# Side-chain changes in a minibinder against NADPH-dependent 7-cyano-7-deazaguanine reductase

This site on NADPH-dependent 7-cyano-7-deazaguanine reductase mixes nonpolar side chains with charged and amide groups. A binder has to cover the former without leaving the latter cut off from both water and bonding partners. All structures and binding effects described here were predicted by computation, and none was measured.

Target sequence: MSEIQVEEAHGSRMIREARLEAFDNRTPGRDYTIQFTIPEFTCLCPRSGFPDFAIIHIRYVPGPRCVELKSLKLYINGFRDRPVFHEDAVNTILEDLVSLLAPRYCEVVGDFNVRGNIKTVVRAQHREPGWGGDADPWWSDGGDQPAGAPPGDG

Starting binder, 94 residues: MSLAEQVLDFIESQGLRDDENLRLRLVMWVVKFKNGNAMVFVVLYVYDKETDELVQNPKQWEQELTKDEVKAALEAFGGGVEYVEFPEFDGLQQ

This is the structural model for those sequences.
Amino acid sequence: MSEIQVEEAHGSRMIREARLEAFDNRTPGRDYTIQFTIPEFTCLCPRSGFPDFAIIHIRYVPGPRCVELKSLKLYINGFRDRPVFHEDAVNTILEDLVSLLAPRYCEVVGDFNVRGNIKTVVRAQHREPGWGGDADPWWSDGGDQPAGAPPGDG
Amino acid sequence: MSLAEQVLDFIESQGLRDDENLRLRLVMWVVKFKNGNAMVFVVLYVYDKETDELVQNPKQWEQELTKDEVKAALEAFGGGVEYVEFPEFDGLQQ
């Protein structure tokens, strides 16, 4: 069992103010990929005030910390009444995860529903400087990916 | 046909209620205008009950409705829709 909660408590206090929480990665010697799908992501268009809907895909290779899933759910739900451009929603999620987790790699894809005959997909990524590994590719049906894989896999 | 009829007819036409392995979730978003009308969005999510994964891309409908039409849509969905309302929208800003 890890007992490094004192240092995590300081970081956790900042993340609780941002509503994300983390726990220790108990397998830091292995690069492994964690993948999330957030099928009901909703935010507000800053120009129209109408809701925007998206599937958000996240994959990351943890460094010292992993994100706690209940906190992620609450954090994501906080966007439902927040005016934010598609690009800013995706980059904010990436930046908050990177700040919390210090991951070796993290990628966020926002697959937004069509609005005004324009399909928007926003992809943003972060790689820890000096880390030379690779994240596993997104999972798809053609390569054991679940349904809802982000566009452009492949 | 009414917004609710469009949504419910789609669900019926796809056999979604008859498949016991599926969990359906409807969310109705309402953005009110100053004139009493609203822009209404309905999103249908269809999940596999065992995996909790989407089995299809979410489908959305959107339509400007009068206040009475919003009430009628809620009544037609019964308790089968999550209702989300936003503050009044200050007219069309396009």

Initially, the binder's first two strands lay across target Pro39, Glu40, Phe50, Pro51 and Phe53. Each variant was made from the best design so far, called the template, and compared with it. Residues belong to the binder unless marked as the target's.

## 1. Asn57His

Asn57His was flagged as probably binding more tightly than the start. The loop asparagine had only grazed target Ile55. In a shifted pose, histidine lay against target Ile55 and Asn113 and hydrogen-bonded to target Asp111 and Lys119. Its larger, polar ring plausibly suited this mixed surface. The variant became the template.

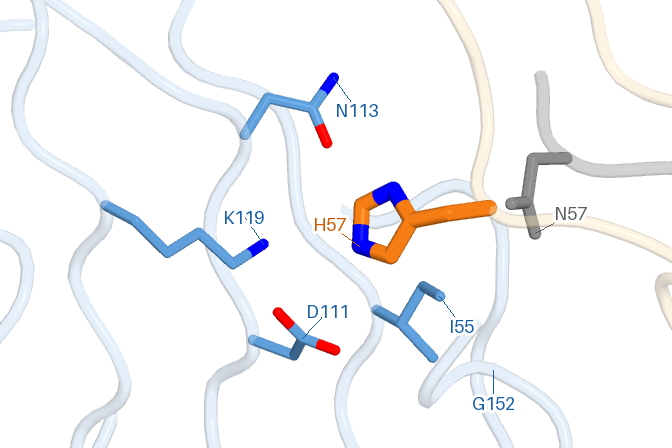
Asn57His, with the old side chain gray, the new one orange, and target residues including Ile55, Asp111, Asn113 and Lys119 blue. Throughout, dashed lines are the polar contacts of just the one model drawn; a bond that most other predictions lack is treated as absent in the text.

## 2. Tyr47Ala

With Tyr47Ala, the complex was predicted to form far less readily. On strand 2, tyrosine had covered target Pro39 and Glu40 and hydrogen-bonded to the latter. Alanine, lacking both ring and hydroxyl, kept no stable contact, which likely explained the loss. Tyr47 was retained.

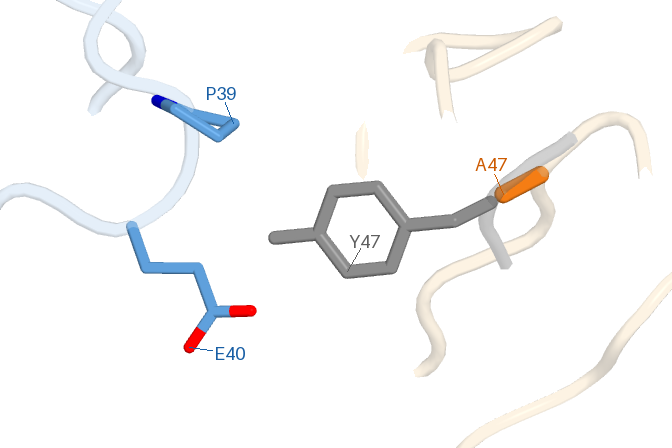
Tyr47Ala beside target Pro39 and Glu40.

## 3. Trp29His/Phe89Arg

Compared with the template, Trp29His/Phe89Arg showed a gain in predicted affinity. On strand 1, tryptophan had spanned target Thr42, Pro51, Phe53 and Arg80, of which histidine kept only Phe53. At loop position 89, contact with target Gly49 became marginal. These diminished contacts did not explain the gain, and neither change was tested alone. Both entered the template.

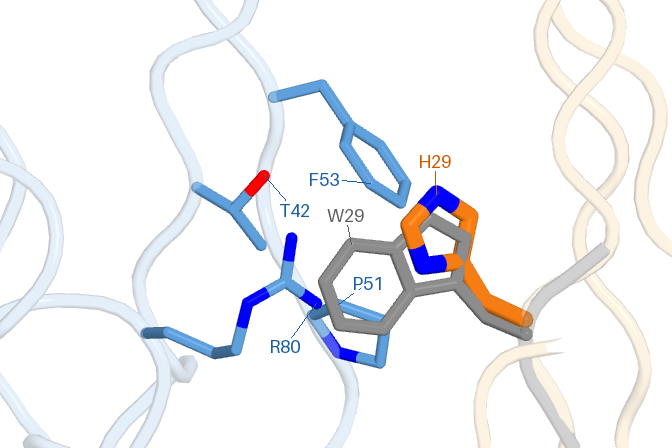
Trp29His with target Thr42, Pro51, Phe53 and Arg80.

## 4. Leu54Met

Leu54Met was marked as probably binding far more loosely and was discarded. The loop leucine had fitted against target Pro39, Ile55 and Gly148, while methionine met only the proline. The binder shifted, and Tyr47 lost its hold on target Pro39 and Glu40. New hydrogen bonds from Gln56 and Gln60 apparently could not replace the fit of the branched leucine.

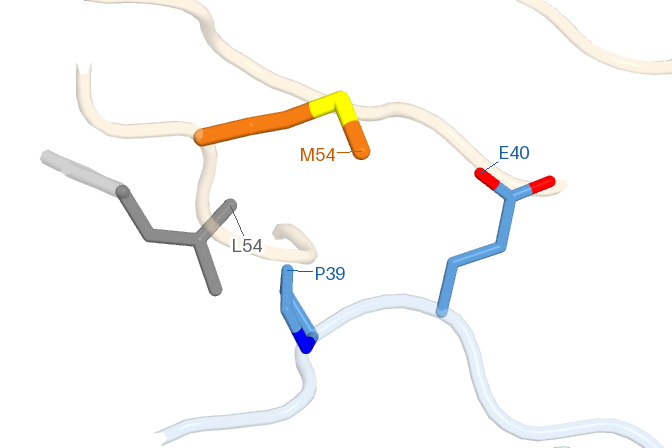
Leu54Met near target Pro39 and Glu40, with the old binder superimposed on the new pose.

## 5. Gln56Met

After Gln56Met, the complex was expected to form about as readily. Both side chains merely brushed target Ala147, so polarity at this loop position seemed to matter little. The template was unchanged.

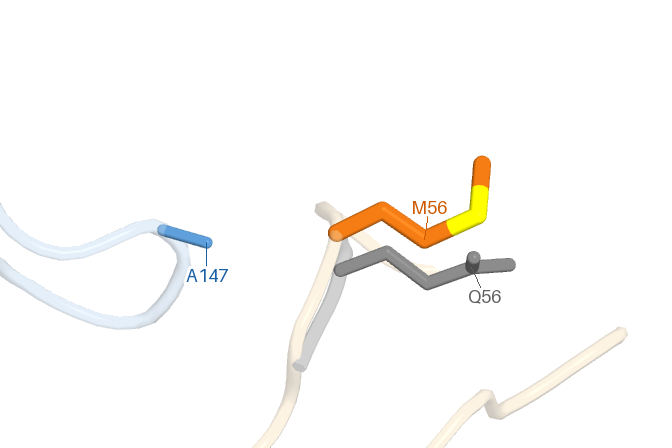
Gln56Met beside target Ala147.

## 6. Arg89Lys

The binder carrying Arg89Lys showed essentially unchanged computed affinity. Arginine had skimmed target Gly49, whereas lysine hydrogen-bonded to the backbone of target Ser48 and met target Phe50. Leu92 meanwhile lost contact with that phenylalanine, perhaps offsetting the additions. Arg89 stayed.

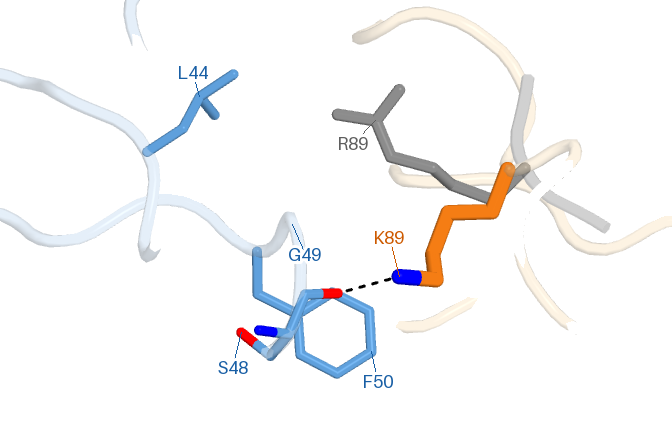
Arg89Lys with target Leu44, Ser48, Gly49 and Phe50.

## 7. Tyr47Leu/Gln60Gly

Tyr47Leu/Gln60Gly was predicted to bind far more loosely and was dropped. Leucine lost tyrosine's contacts with target Pro39 and Glu40, and glycine, on strand 3, lost glutamine's hydrogen bond and packing with target Asn113. The pose moved, and Gln56 replaced Leu54 and Pro58 against target Ile55. Either missing hydrogen bond could have contributed.

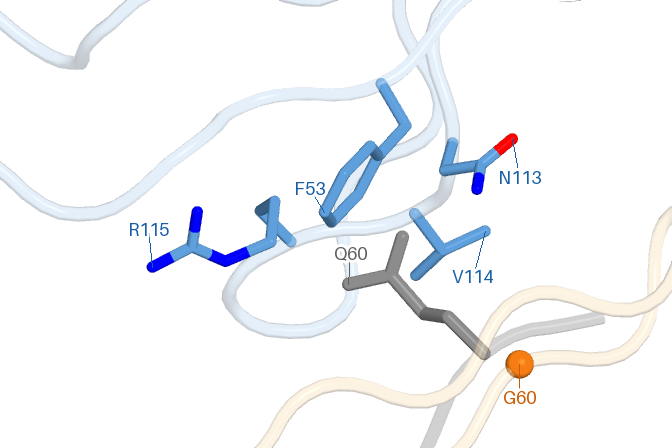
Gln60Gly with target Phe53, Asn113, Val114 and Arg115.

## 8. Tyr47Phe/Phe86Glu

With Tyr47Phe/Phe86Glu, the modelled complex formed far less readily, and the template stood. Lacking the hydroxyl, Phe47 held neither target Glu40 nor target Pro39. At loop position 86, glutamate traded packing against target Leu44, Pro51 and Arg80 for a salt bridge to that arginine, but sat near the like-charged target Asp81. Lost contacts and repulsion may both have counted.

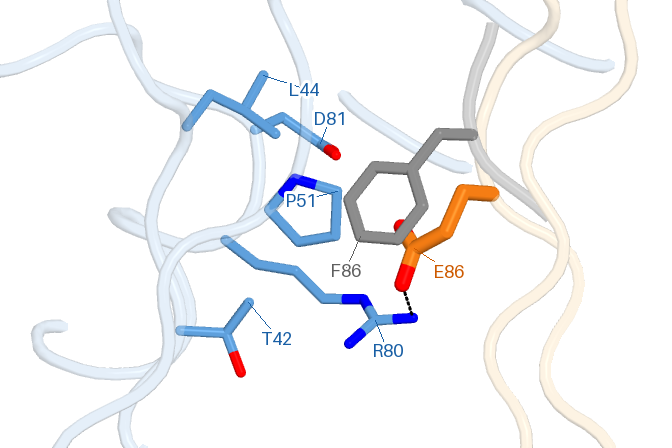
Phe86Glu with target Thr42, Leu44, Pro51, Arg80 and Asp81.

## 9. His29Leu/Val31Ile

Relative to the template, His29Leu/Val31Ile showed a large loss of predicted affinity and was set aside. These strand 1 positions had touched target Phe53 and Phe50, respectively. The variant could not be placed reliably on the target, so its contacts offered no explanation.

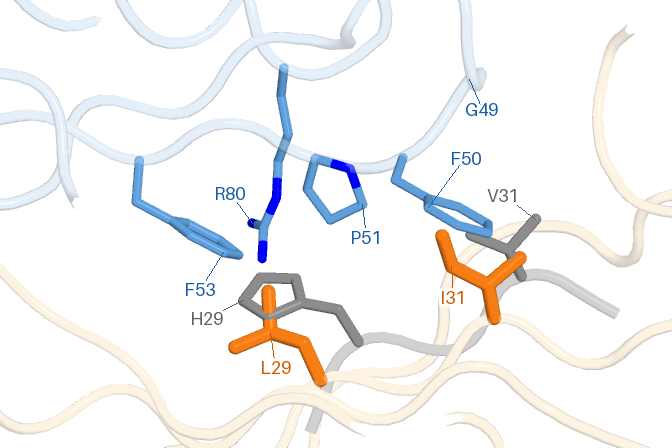
His29Leu and Val31Ile near target Phe50, Pro51 and Phe53.

## 10. Tyr45Phe/Leu54Phe

Tyr45Phe/Leu54Phe was flagged as probably much looser and was not kept. Position 45, on strand 2, still met target Glu40, but Phe54 retained only a trace of leucine's contacts, at target Pro39. The pose shifted and Tyr47 disengaged, as with Leu54Met. This hinted that the bulkier ring fitted poorly, although the two changes were not separated.

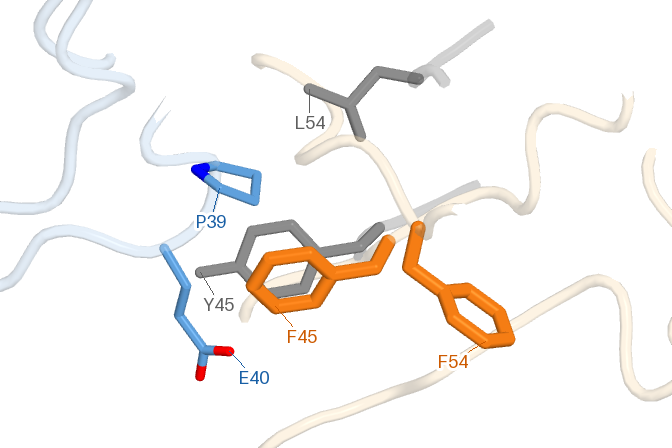
Tyr45Phe and Leu54Phe near target Pro39 and Glu40, with the old binder superimposed on the new pose.

## 11. Arg25Met/Phe33Val

After Arg25Met/Phe33Val, the complex was expected to form far less readily, and neither change was adopted. Strand 1 gave up both the charge that had paired with target Glu40 and a ring that had met target Phe50. Either could have mattered, but the modelled placement was too uncertain to interpret.

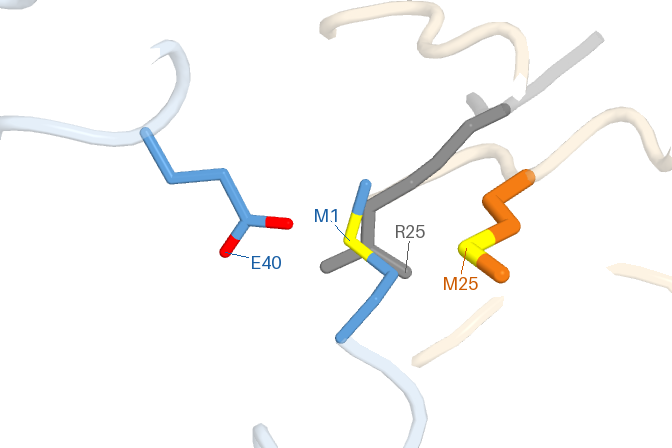
Arg25Met with target Met1 and Glu40.

## 12. Tyr45Asn/Pro58Trp

The Tyr45Asn/Pro58Trp variant showed a large drop in computed affinity and was discarded. Tyrosine had rested against target Glu40, which the shorter asparagine scarcely reached. In the loop, tryptophan kept proline's contact with target Ile55 and added target Asn113. Reduced coverage at position 45 or the loss of proline's rigidity may have outweighed that addition.

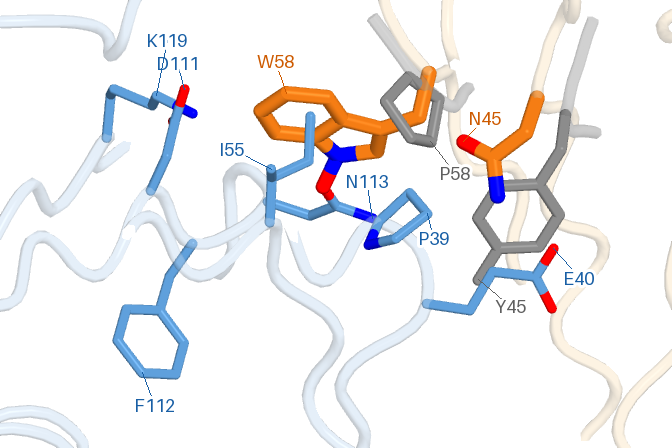
Tyr45Asn and Pro58Trp near target Pro39, Glu40, Ile55 and Asn113.

## 13. Val55Trp/Gln60His

Val55Trp/Gln60His was predicted to bind much more loosely, leaving the template in place. Loop position 55 swapped a glancing contact with target Ala147 for one with target Pro39. His60 still touched target Asn113 but hydrogen-bonded to the backbone of target Val114 instead. The accompanying shift gave Gln56 new hydrogen bonds while detaching Tyr47, a possible source of the loss.

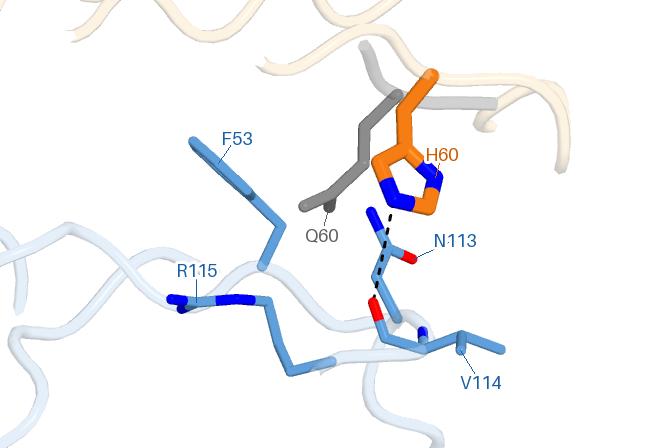
Gln60His with target Phe53, Asn113, Val114 and Arg115.

## 14. Phe41Leu/Pro58Asp

With Phe41Leu/Pro58Asp, the complex was predicted to form far less readily, and the variant was dropped. On strand 2, leucine kept target Pro51 and Phe53 but lost target Phe50. Asp58 left target Ile55 for target Asn113, a hydrogen bond to the backbone of target Val114 and a salt bridge with target Lys119. These polar gains apparently did not repay the nonpolar losses.

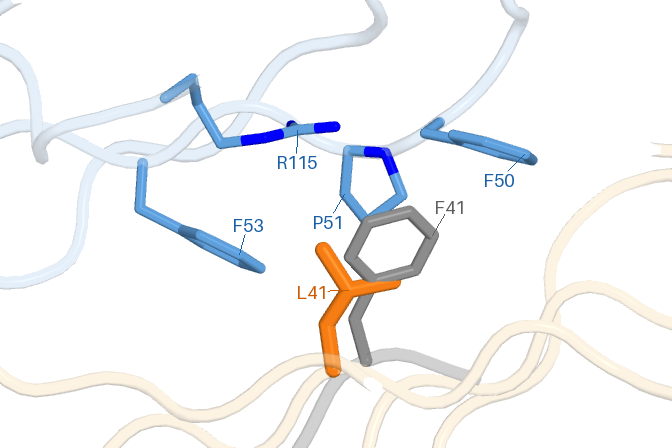
Phe41Leu with target Phe50, Pro51, Phe53 and Arg115.

## 15. Leu92Tyr

Against the template, Leu92Tyr showed no appreciable change in modelled affinity and was not adopted. Both residues lay against target Phe50, suggesting that this loop position accepted either an aliphatic or an aromatic surface.

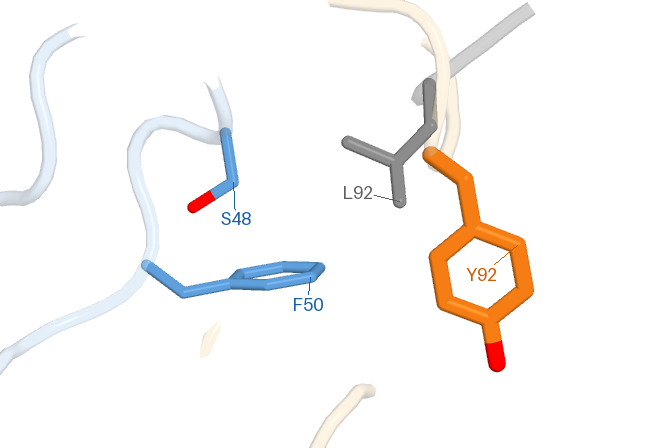
Leu92Tyr beside target Ser48 and Phe50.

## 16. Pro58Gln

Pro58Gln was marked as probably binding more loosely, so proline stayed. Glutamine preserved the contact with target Ile55 and added packing and a hydrogen bond at target Asn113. The contacts thus did not explain the loss, though proline may have helped by restraining the loop.

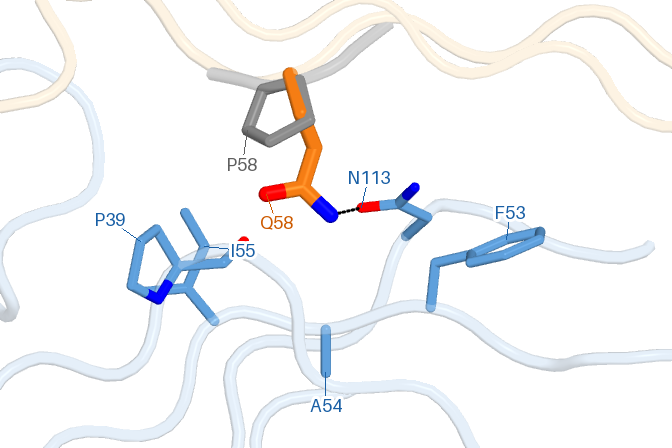
Pro58Gln with target Pro39, Phe53, Ala54, Ile55 and Asn113.

## 17. Phe41Leu/Pro58Ala

After Phe41Leu/Pro58Ala, the complex was expected to form far less readily, and the template was retained. Leu41 again failed to reach target Phe50, while alanine lost target Ile55 and only grazed target Asn113. Since Phe41Leu was always paired with removal of the proline, its own cost remained unknown.

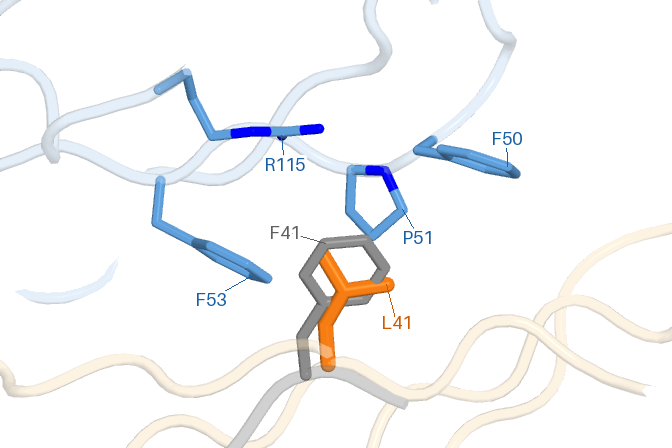
Phe41Leu beside target Phe50, Pro51, Phe53 and Arg115.

## Final design and target preferences

The best design was variant 3, carrying Trp29His/Asn57His/Phe89Arg, and it was predicted to bind far better than the start.

Final sequence: MSLAEQVLDFIESQGLRDDENLRLRLVMHVVKFKNGNAMVFVVLYVYDKETDELVQHPKQWEQELTKDEVKAALEAFGGGVEYVEFPERDGLQQ

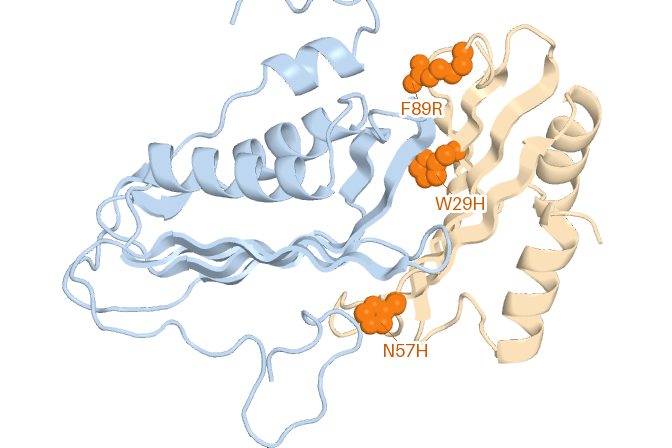
The final complex, with the target pale blue, the binder pale orange and side chains differing from the start as orange spheres.

The predictions favored nonpolar coverage of target Phe50, Pro51 and Phe53 by Val31, Phe33, Met39, Phe41, Val43 and Phe86, with His29 alongside. Around target Pro39 and Glu40, they favored a hydrogen-bonding tyrosine at position 47 and, on weaker evidence from paired changes, cationic Arg25 and aromatic Tyr45. Near target Ile55, single changes supported branched Leu54, the polar ring of His57 and rigid Pro58. Gln60 and Glu62 supplied polar partners for target Asn113 and Arg115.

Positions 56, 89 and 92 tolerated the replacements tried. The predictions disfavored removing Tyr47, putting longer or bulkier residues at position 54, and replacing Pro58. New hydrogen bonds or salt bridges generally did not rescue variants that gave up established packing.